# Reading an antibody interface with a HicA toxin

The target is a HicA family toxin from a toxin-antitoxin (addiction) module of Chloroflexota. The binding site spans a helix, neighbouring strands and their loops, and the binder is an antibody Fv. All structures are computed, and each reported effect reflects a model's assessment of the interface rather than a measurement.

Target sequence: MTRLPQIKGDRLVKALQKKDWYIDRSHGSHVIMRNDNKPGSKVVIPVHNKPIKPGILSNILKTTELTIEEIKGLL

Starting design: VH: EVQLVESGGGLVQPGGSLRLSCAASGYVYKSSAFHWVRQAPGKGLEWVGYNRQSSGRTNYNEKFKGRFTISSDKSKNTAYLQMNSLRAEDTAVYYCSRNSLSFALAYWGQGTLVTVSS VL: DIQMTQSPSSLSASVGDRVTITCRASQAIYIFFAWYQQKPGKAPKLLIYSADDLRTGVPSRFSGSGSGTDFTLTISSLQPEDFATYYCQEAYSDTATFGQGTKVEIK

Computed backbone of the complex, before any changes:
Amino acid sequence: MTRLPQIKGDRLVKALQKKDWYIDRSHGSHVIMRNDNKPGSKVVIPVHNKPIKPGILSNILKTTELTIEEIKGLL
Amino acid sequence: EVQLVESGGGLVQPGGSLRLSCAASGYVYKSSAFHWVRQAPGKGLEWVGYNRQSSGRTNYNEKFKGRFTISSDKSKNTAYLQMNSLRAEDTAVYYCSRNSLSFALAYWGQGTLVTVSS
Amino acid sequence: DIQMTQSPSSLSASVGDRVTITCRASQAIYIFFAWYQQKPGKAPKLLIYSADDLRTGVPSRFSGSGSGTDFTLTISSLQPEDFATYYCQEAYSDTATFGQGTKVEIK
């Protein structure tokens, strides 16, 4: 089993942008991203100064349909 | 190729109104917004506001609320800046711009000059 | 609203010099930050987005750094075509605010 990476939200946003996710808007300490190739899609990324909690990261990976290995390669 | 062409600038008297247009061509992400940015002679860049067609969301620099309205026409791929109650300090080059994947402004038109003078 | 304070307002430099321009946000904007170049009579040109990502076609002598509130644009070896005005911009909030600009002039 590959461990979930310790990543901050700002780095995850950059990684997702390499997969055509774009910033829709910010709200508080969160960034909302969408992807034109996945209509109706939405992912919410906490961008505060702590690594993203594992449960939140897991949900983001499921929503974006990306594997841990793909994200590690984009960091 | 993404292109933005502003038009509608000119001379107008104080208290007058003017509508600027920004004709867009080329592909951008559908959630990309149309932004208006102005620059008074010899001055810096000043963000005016945006309209995002995909959500209908519009927002303005507070300085211009009530006087300026940003809209767009999806069928013409064109954005508009309606400026009312114009003042001498509104004299500027007005740029149309669009973001891409980031909220940074990746695409710019050539600008159109608005001169407010009696 | 987020304020962007750019420093210096102007500087004079020679071809080949290393040039550094700074920008400070009034609140945290993390990496959501951009740099622009503008030459007289021309529209601004996006150089750097997401604090340190160089736009395609921008020369590698340009680099950005920073996160949070403090950001830096560096030109490692100034070229004749780099004499221009540079603007920073917060790309975080719904009210994209620019700094006041930095004019880079030939010494």

Binder residues carry HC (heavy chain) or LC (light chain), and unprefixed residues belong to the target. Numbering is sequential along each chain. Each variant is made from, and compared with, the template: the best design so far.

## Variant 1: LC Y92F

What happens when this CDR-L3 tyrosine loses its hydroxyl?

Result: It ranks about the same, and the template stays. LC Phe92 gives up a hydrogen bond to the Gly28 backbone, but keeps its backbone bond and packing with Ser26 and also reaches Val31. The hydroxyl appears dispensable.

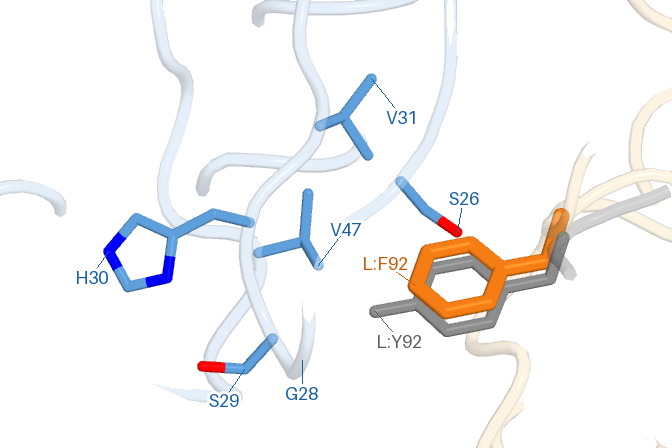
LC Y92F near Ser26, Gly28 and Val31, with the old side chain gray, the new one orange and target residues blue. In every panel, a dashed line is a polar contact in that particular model; the text follows the consensus of the predictions, so the two can differ.

## Variant 2: HC L101G

How does CDR-H3 fare without this side chain?

Result: The ranking hardly moves, so the leucine remains. HC Leu101 packs against Asp20 and Tyr22 and pairs backbone to backbone with Ile23, whereas glycine only grazes Gln17 and Trp21. New contacts, including an HC Ser54 hydrogen bond to Asp36, may offset the losses.

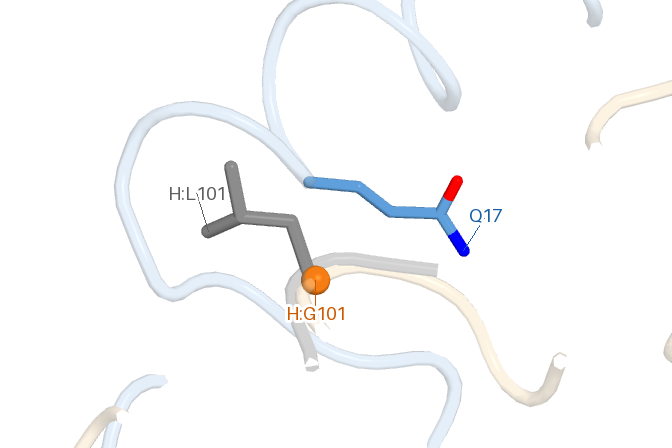
HC L101G near Gln17, with the old binder laid onto the new pose.

## Variant 3: HC R52Y

What does tyrosine do in place of this CDR-H2 arginine?

Result: The variant ranks better and becomes the template. The arginine's salt bridge and hydrogen bond with Asp24 disappear, and the tyrosine scarcely meets that residue. The benefit may be indirect: HC Ser31 now hydrogen bonds to Asp24, HC Tyr27 does so to Asp36, and HC Phe103 rests against Ile23.

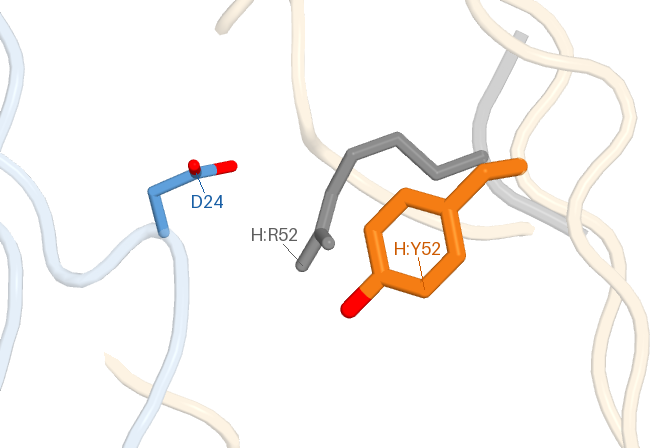
HC R52Y beside Asp24.

## Variant 4: HC R57Y and LC F33L

What follows from an aromatic ring in CDR-H2 together with a leucine in CDR-L1?

Result: The pair ranks worse and is dropped. HC Tyr57 removes a positive charge near Arg25 but finds no lasting contact, and LC position 33 has none with either side chain. The contacts do not explain the decline, and neither mutation can be singled out.

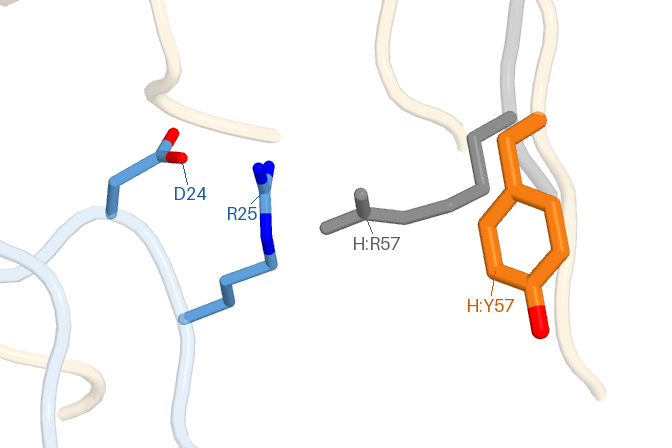
HC R57Y near Asp24 and Arg25.

## Variant 5: LC Y92I

How does a branched aliphatic side chain compare with the CDR-L3 ring?

Result: The two rank about level, and the tyrosine stays. LC Ile92 loses the packing on Ser26 and the hydrogen bond to Gly28, retaining only the backbone bond to Ser26. As with phenylalanine, the side chain seems to matter little.

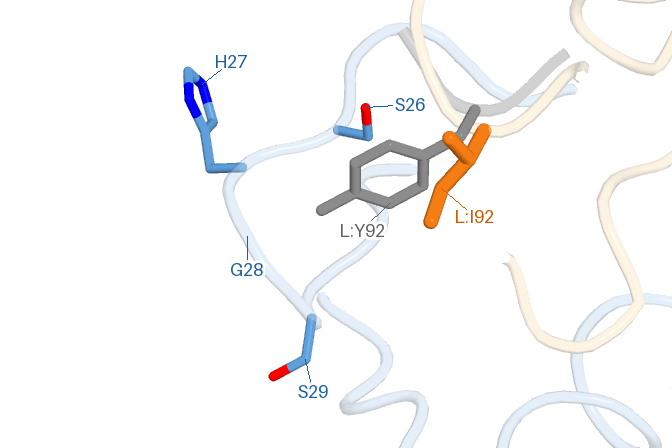
LC Y92I beside the stretch from Ser26 to Ser29.

## Variant 6: LC Y30E

What is the effect of an acid at this CDR-L1 position?

Result: It ranks far worse and is discarded. LC Tyr30 lies against Val47, which glutamate hardly reaches. A broad ring can cover a nonpolar side chain, while a carboxylate prefers water, so lost hydrophobic packing is a likely cause.

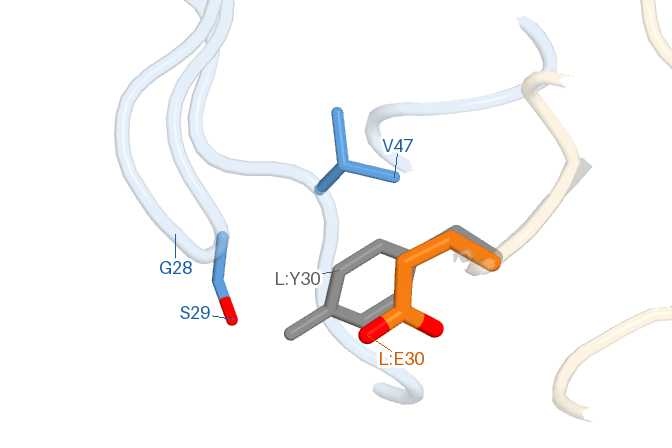
LC Y30E near Gly28, Ser29 and Val47.

## Variant 7: LC S93Q

Does a longer polar side chain in CDR-L3 make a difference?

Result: The ranking is essentially unchanged, as is the template. LC Ser93 only brushes Ser26, and glutamine brushes Ser26 and Gly28 without forming a firm contact. The position appears to lie at the rim of the interface.

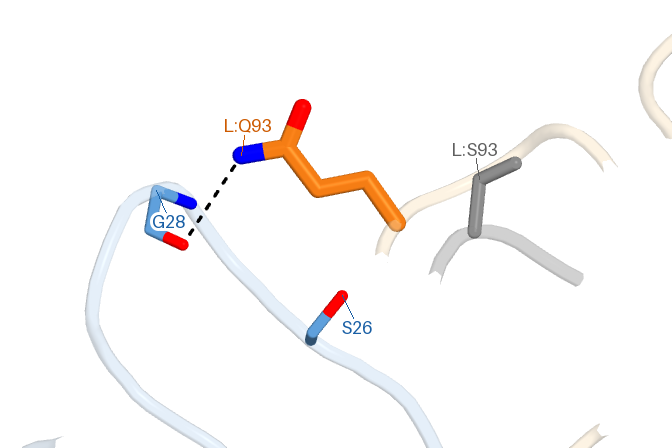
LC S93Q near Ser26 and Gly28.

## Variant 8: HC R57D and LC S50W

How does a charge reversal in CDR-H2 combine with a large ring in CDR-L2?

Result: The combination ranks far worse, and neither mutation is kept. HC Asp57 trades a like-charge neighbour, Arg25, for another, Asp24. LC Trp50 replaces a backbone bond to Lys14 with packing on Lys14, Gln17 and Lys18 and a hydrogen bond to Gln17.

The pose shifts, however, and HC Tyr27 and HC Lys30 lose their hydrogen bonds to Asp36. Repulsion, bulk or both could be responsible.

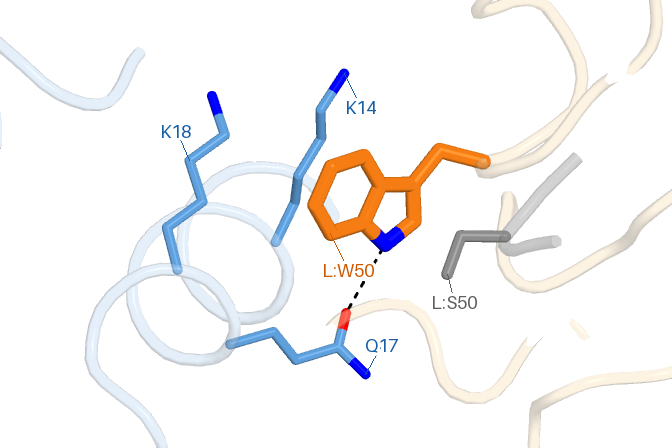
LC S50W beside Lys14, Gln17 and Lys18.

## Variant 9: HC S55D and LC S50Q

What comes of replacing serines in CDR-H2 and CDR-L2 with an acid and an amide?

Result: This pair ranks better, and both mutations enter the template. HC position 55, previously without a stable partner, forms a salt bridge with Arg25. LC position 50 exchanges its backbone bond to Lys14 for a hydrogen bond to Gln17.

HC Arg57 also gains a salt bridge with Asp24, so opposite charges now face both Asp24 and Arg25. That match plausibly helps, though the two mutations' contributions cannot be separated.

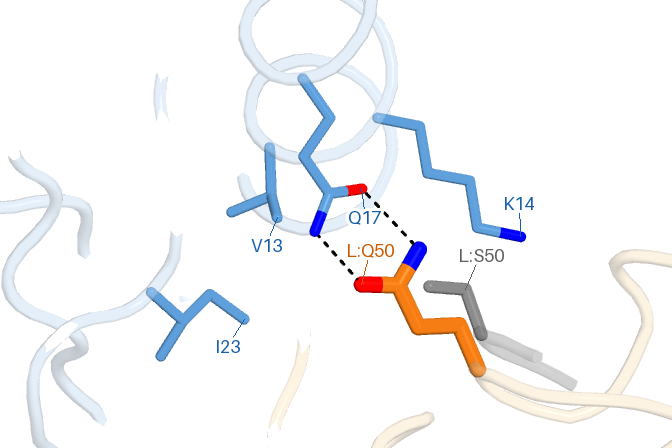
LC S50Q near Val13, Lys14, Gln17 and Ile23.

## Variant 10: LC Y30S and LC F32L

How does CDR-L1 respond when two rings give way to smaller side chains?

Result: The variant ranks worse, leaving the template in place. LC Ser30 makes only glancing contact with Val47. LC Phe32 sits against Ile23, Val31 and Val47, but leucine merely skims Ile23, Ser26 and Val31. Together the mutations probably leave this hydrophobic patch poorly covered.

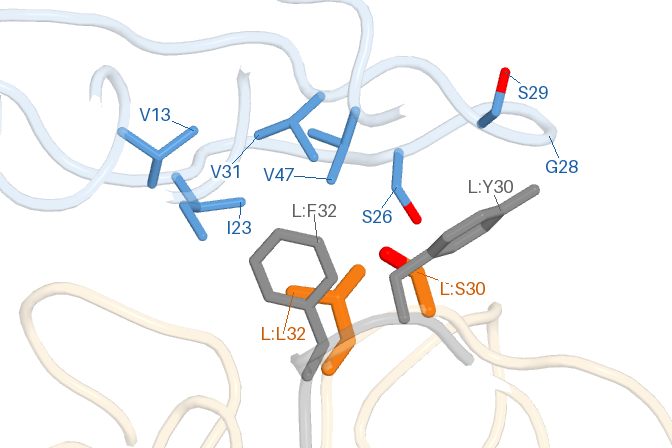
LC Y30S and LC F32L near Ile23, Val31 and Val47.

## Variant 11: LC Y30T and LC F32L

And if threonine accompanies the same leucine?

Result: This version ranks far worse than the template and is set aside. LC Thr30 does pack against Ser29, Val31 and Val47, but LC Leu32 again makes little contact. The pose moves, and HC Tyr27 and HC Tyr29 lose their hydrogen bonds to Asp36 and Asp20. Local packing seems unable to make up for disruption across the interface.

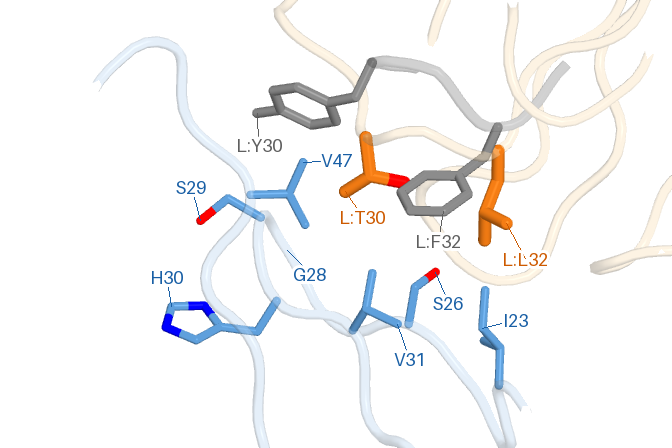
LC Y30T and LC F32L near Ile23, Ser29, Val31 and Val47.

## Variant 12: LC I31T

What does a smaller, polar residue do between the two CDR-L1 rings?

Result: It ranks better and is carried forward. Like isoleucine, LC Thr31 packs on Asp10 and Lys14, and its polarity may suit these charged neighbours. Both LC Tyr30 and LC Phe32 now reach Asp10, and HC Leu101 gains packing on Tyr22. Some contacts lapse, including the LC Gln50 hydrogen bond to Gln17.

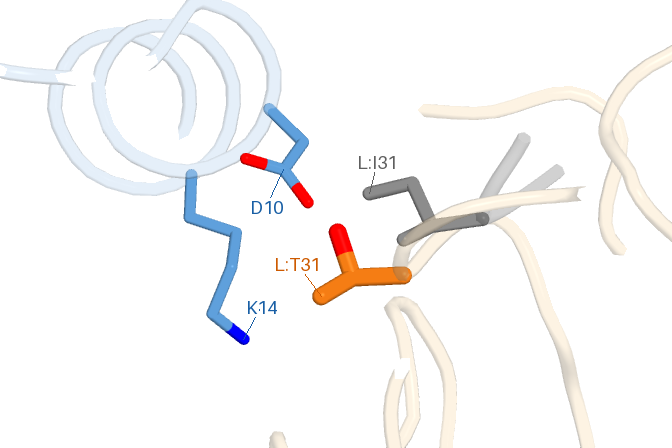
LC I31T beside Asp10 and Lys14.

## Variant 13: HC L101I

Does the branching of this CDR-H3 side chain matter?

Result: Isoleucine ranks much like leucine, which is retained. Both pack against Gln17 and Tyr22 and make backbone hydrogen bonds with Gln17 and Ile23. Given the earlier glycine result, the position seems tolerant.

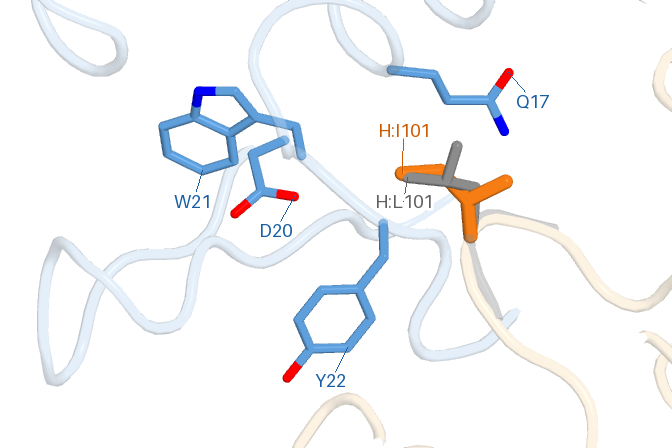
HC L101I near Gln17 and Tyr22.

## Variant 14: HC K30F

What changes when a CDR-H1 lysine becomes aromatic?

Result: There is no clear change in rank, and the template holds. HC Phe30 loses the lysine's packing on Asp36 but keeps the backbone hydrogen bond to it, which needs no particular side chain.

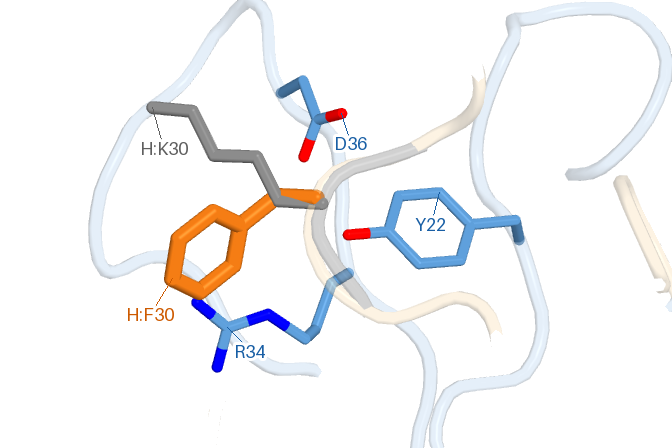
HC K30F near Tyr22, Arg34 and Asp36.

## Variant 15: HC K30E

What about reversing the charge at the same position?

Result: Again the ranking is about even, so lysine stays. HC Glu30 likewise gives up the packing and preserves the backbone bond to Asp36. With basic, aromatic and acidic residues ranking alike, the main chain probably supplies the useful contact.

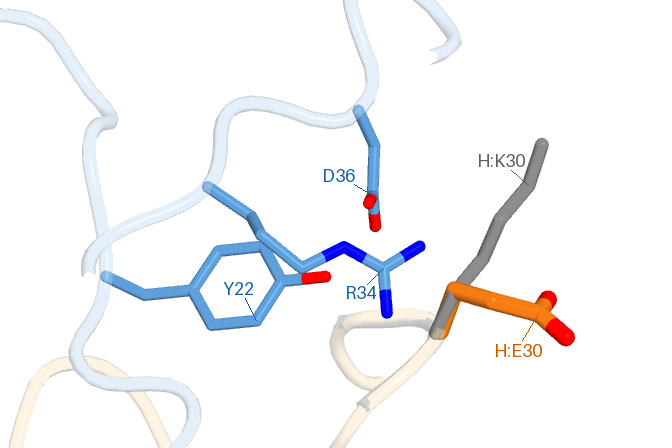
HC K30E near Tyr22, Arg34 and Asp36.

## Variant 16: HC L101I and LC Y30N

How does the CDR-H3 isoleucine fare alongside an asparagine in CDR-L1?

Result: The pair ranks far worse and is not adopted. No reliable pose emerges, so new contacts cannot be described. In the template, LC Tyr30 packs against Asp10, Val47, His48 and Asn49. Because HC L101I alone makes little difference, losing that ring is the likelier cause.

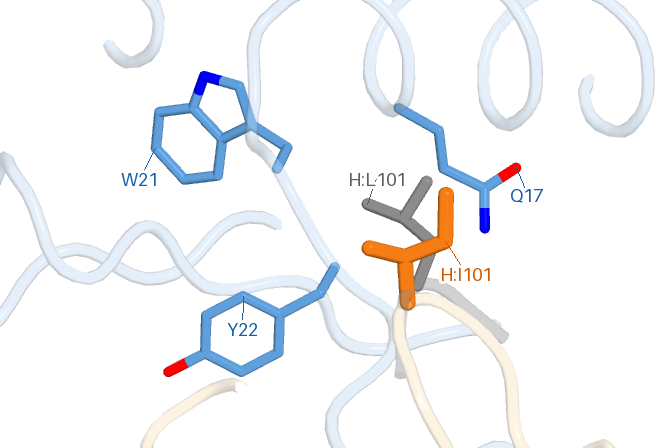
HC L101I near Gln17, Trp21 and Tyr22.

## What this target wants from a binder

The best design overall is variant 12, carrying HC R52Y, HC S55D, LC I31T and LC S50Q. It ranks far better than the starting design, and its interface is predicted with confidence.

Final design: VH: EVQLVESGGGLVQPGGSLRLSCAASGYVYKSSAFHWVRQAPGKGLEWVGYNYQSDGRTNYNEKFKGRFTISSDKSKNTAYLQMNSLRAEDTAVYYCSRNSLSFALAYWGQGTLVTVSS VL: DIQMTQSPSSLSASVGDRVTITCRASQAIYTFFAWYQQKPGKAPKLLIYQADDLRTGVPSRFSGSGSGTDFTLTISSLQPEDFATYYCQEAYSDTATFGQGTKVEIK

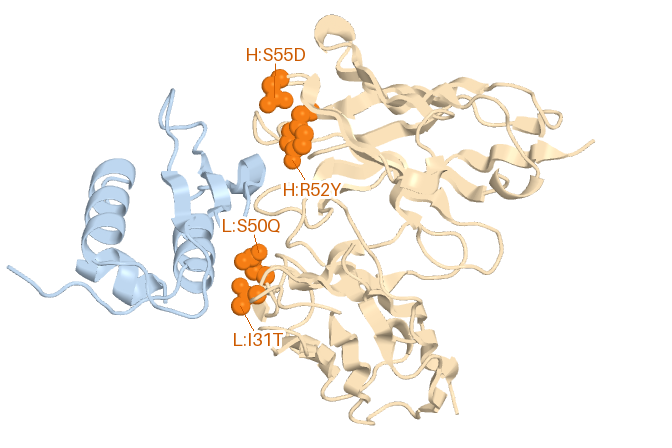
The final complex, with the target pale blue, the binder pale orange and side chains that differ from the start as orange spheres.

The predictions favor aromatic cover for Val13, Ile23, Val31 and Val47, supplied by LC Tyr30 and LC Phe32, with a small polar LC Thr31 between them. Along the helix, LC Gln50 rests on Lys14 and Gln17, while LC Asp52 and LC Asp53 form salt bridges with Lys14.

On the strand, they favor complementary charges, HC Asp55 for Arg25 and HC Arg57 for Asp24, with tyrosine at HC 52 bonding to the Asp24 backbone. HC Tyr27 and HC Tyr29 add hydrogen bonds to Asp36 and Asp20. HC positions 30 and 101 and LC positions 92 and 93 tolerate the single mutations tried.

Above all, the predictions argue against replacing LC Tyr30 with a smaller polar or acidic residue. Leucine at LC 32, loss of HC Arg57 and tryptophan at LC 50 also warrant caution, although each is tested only alongside another mutation.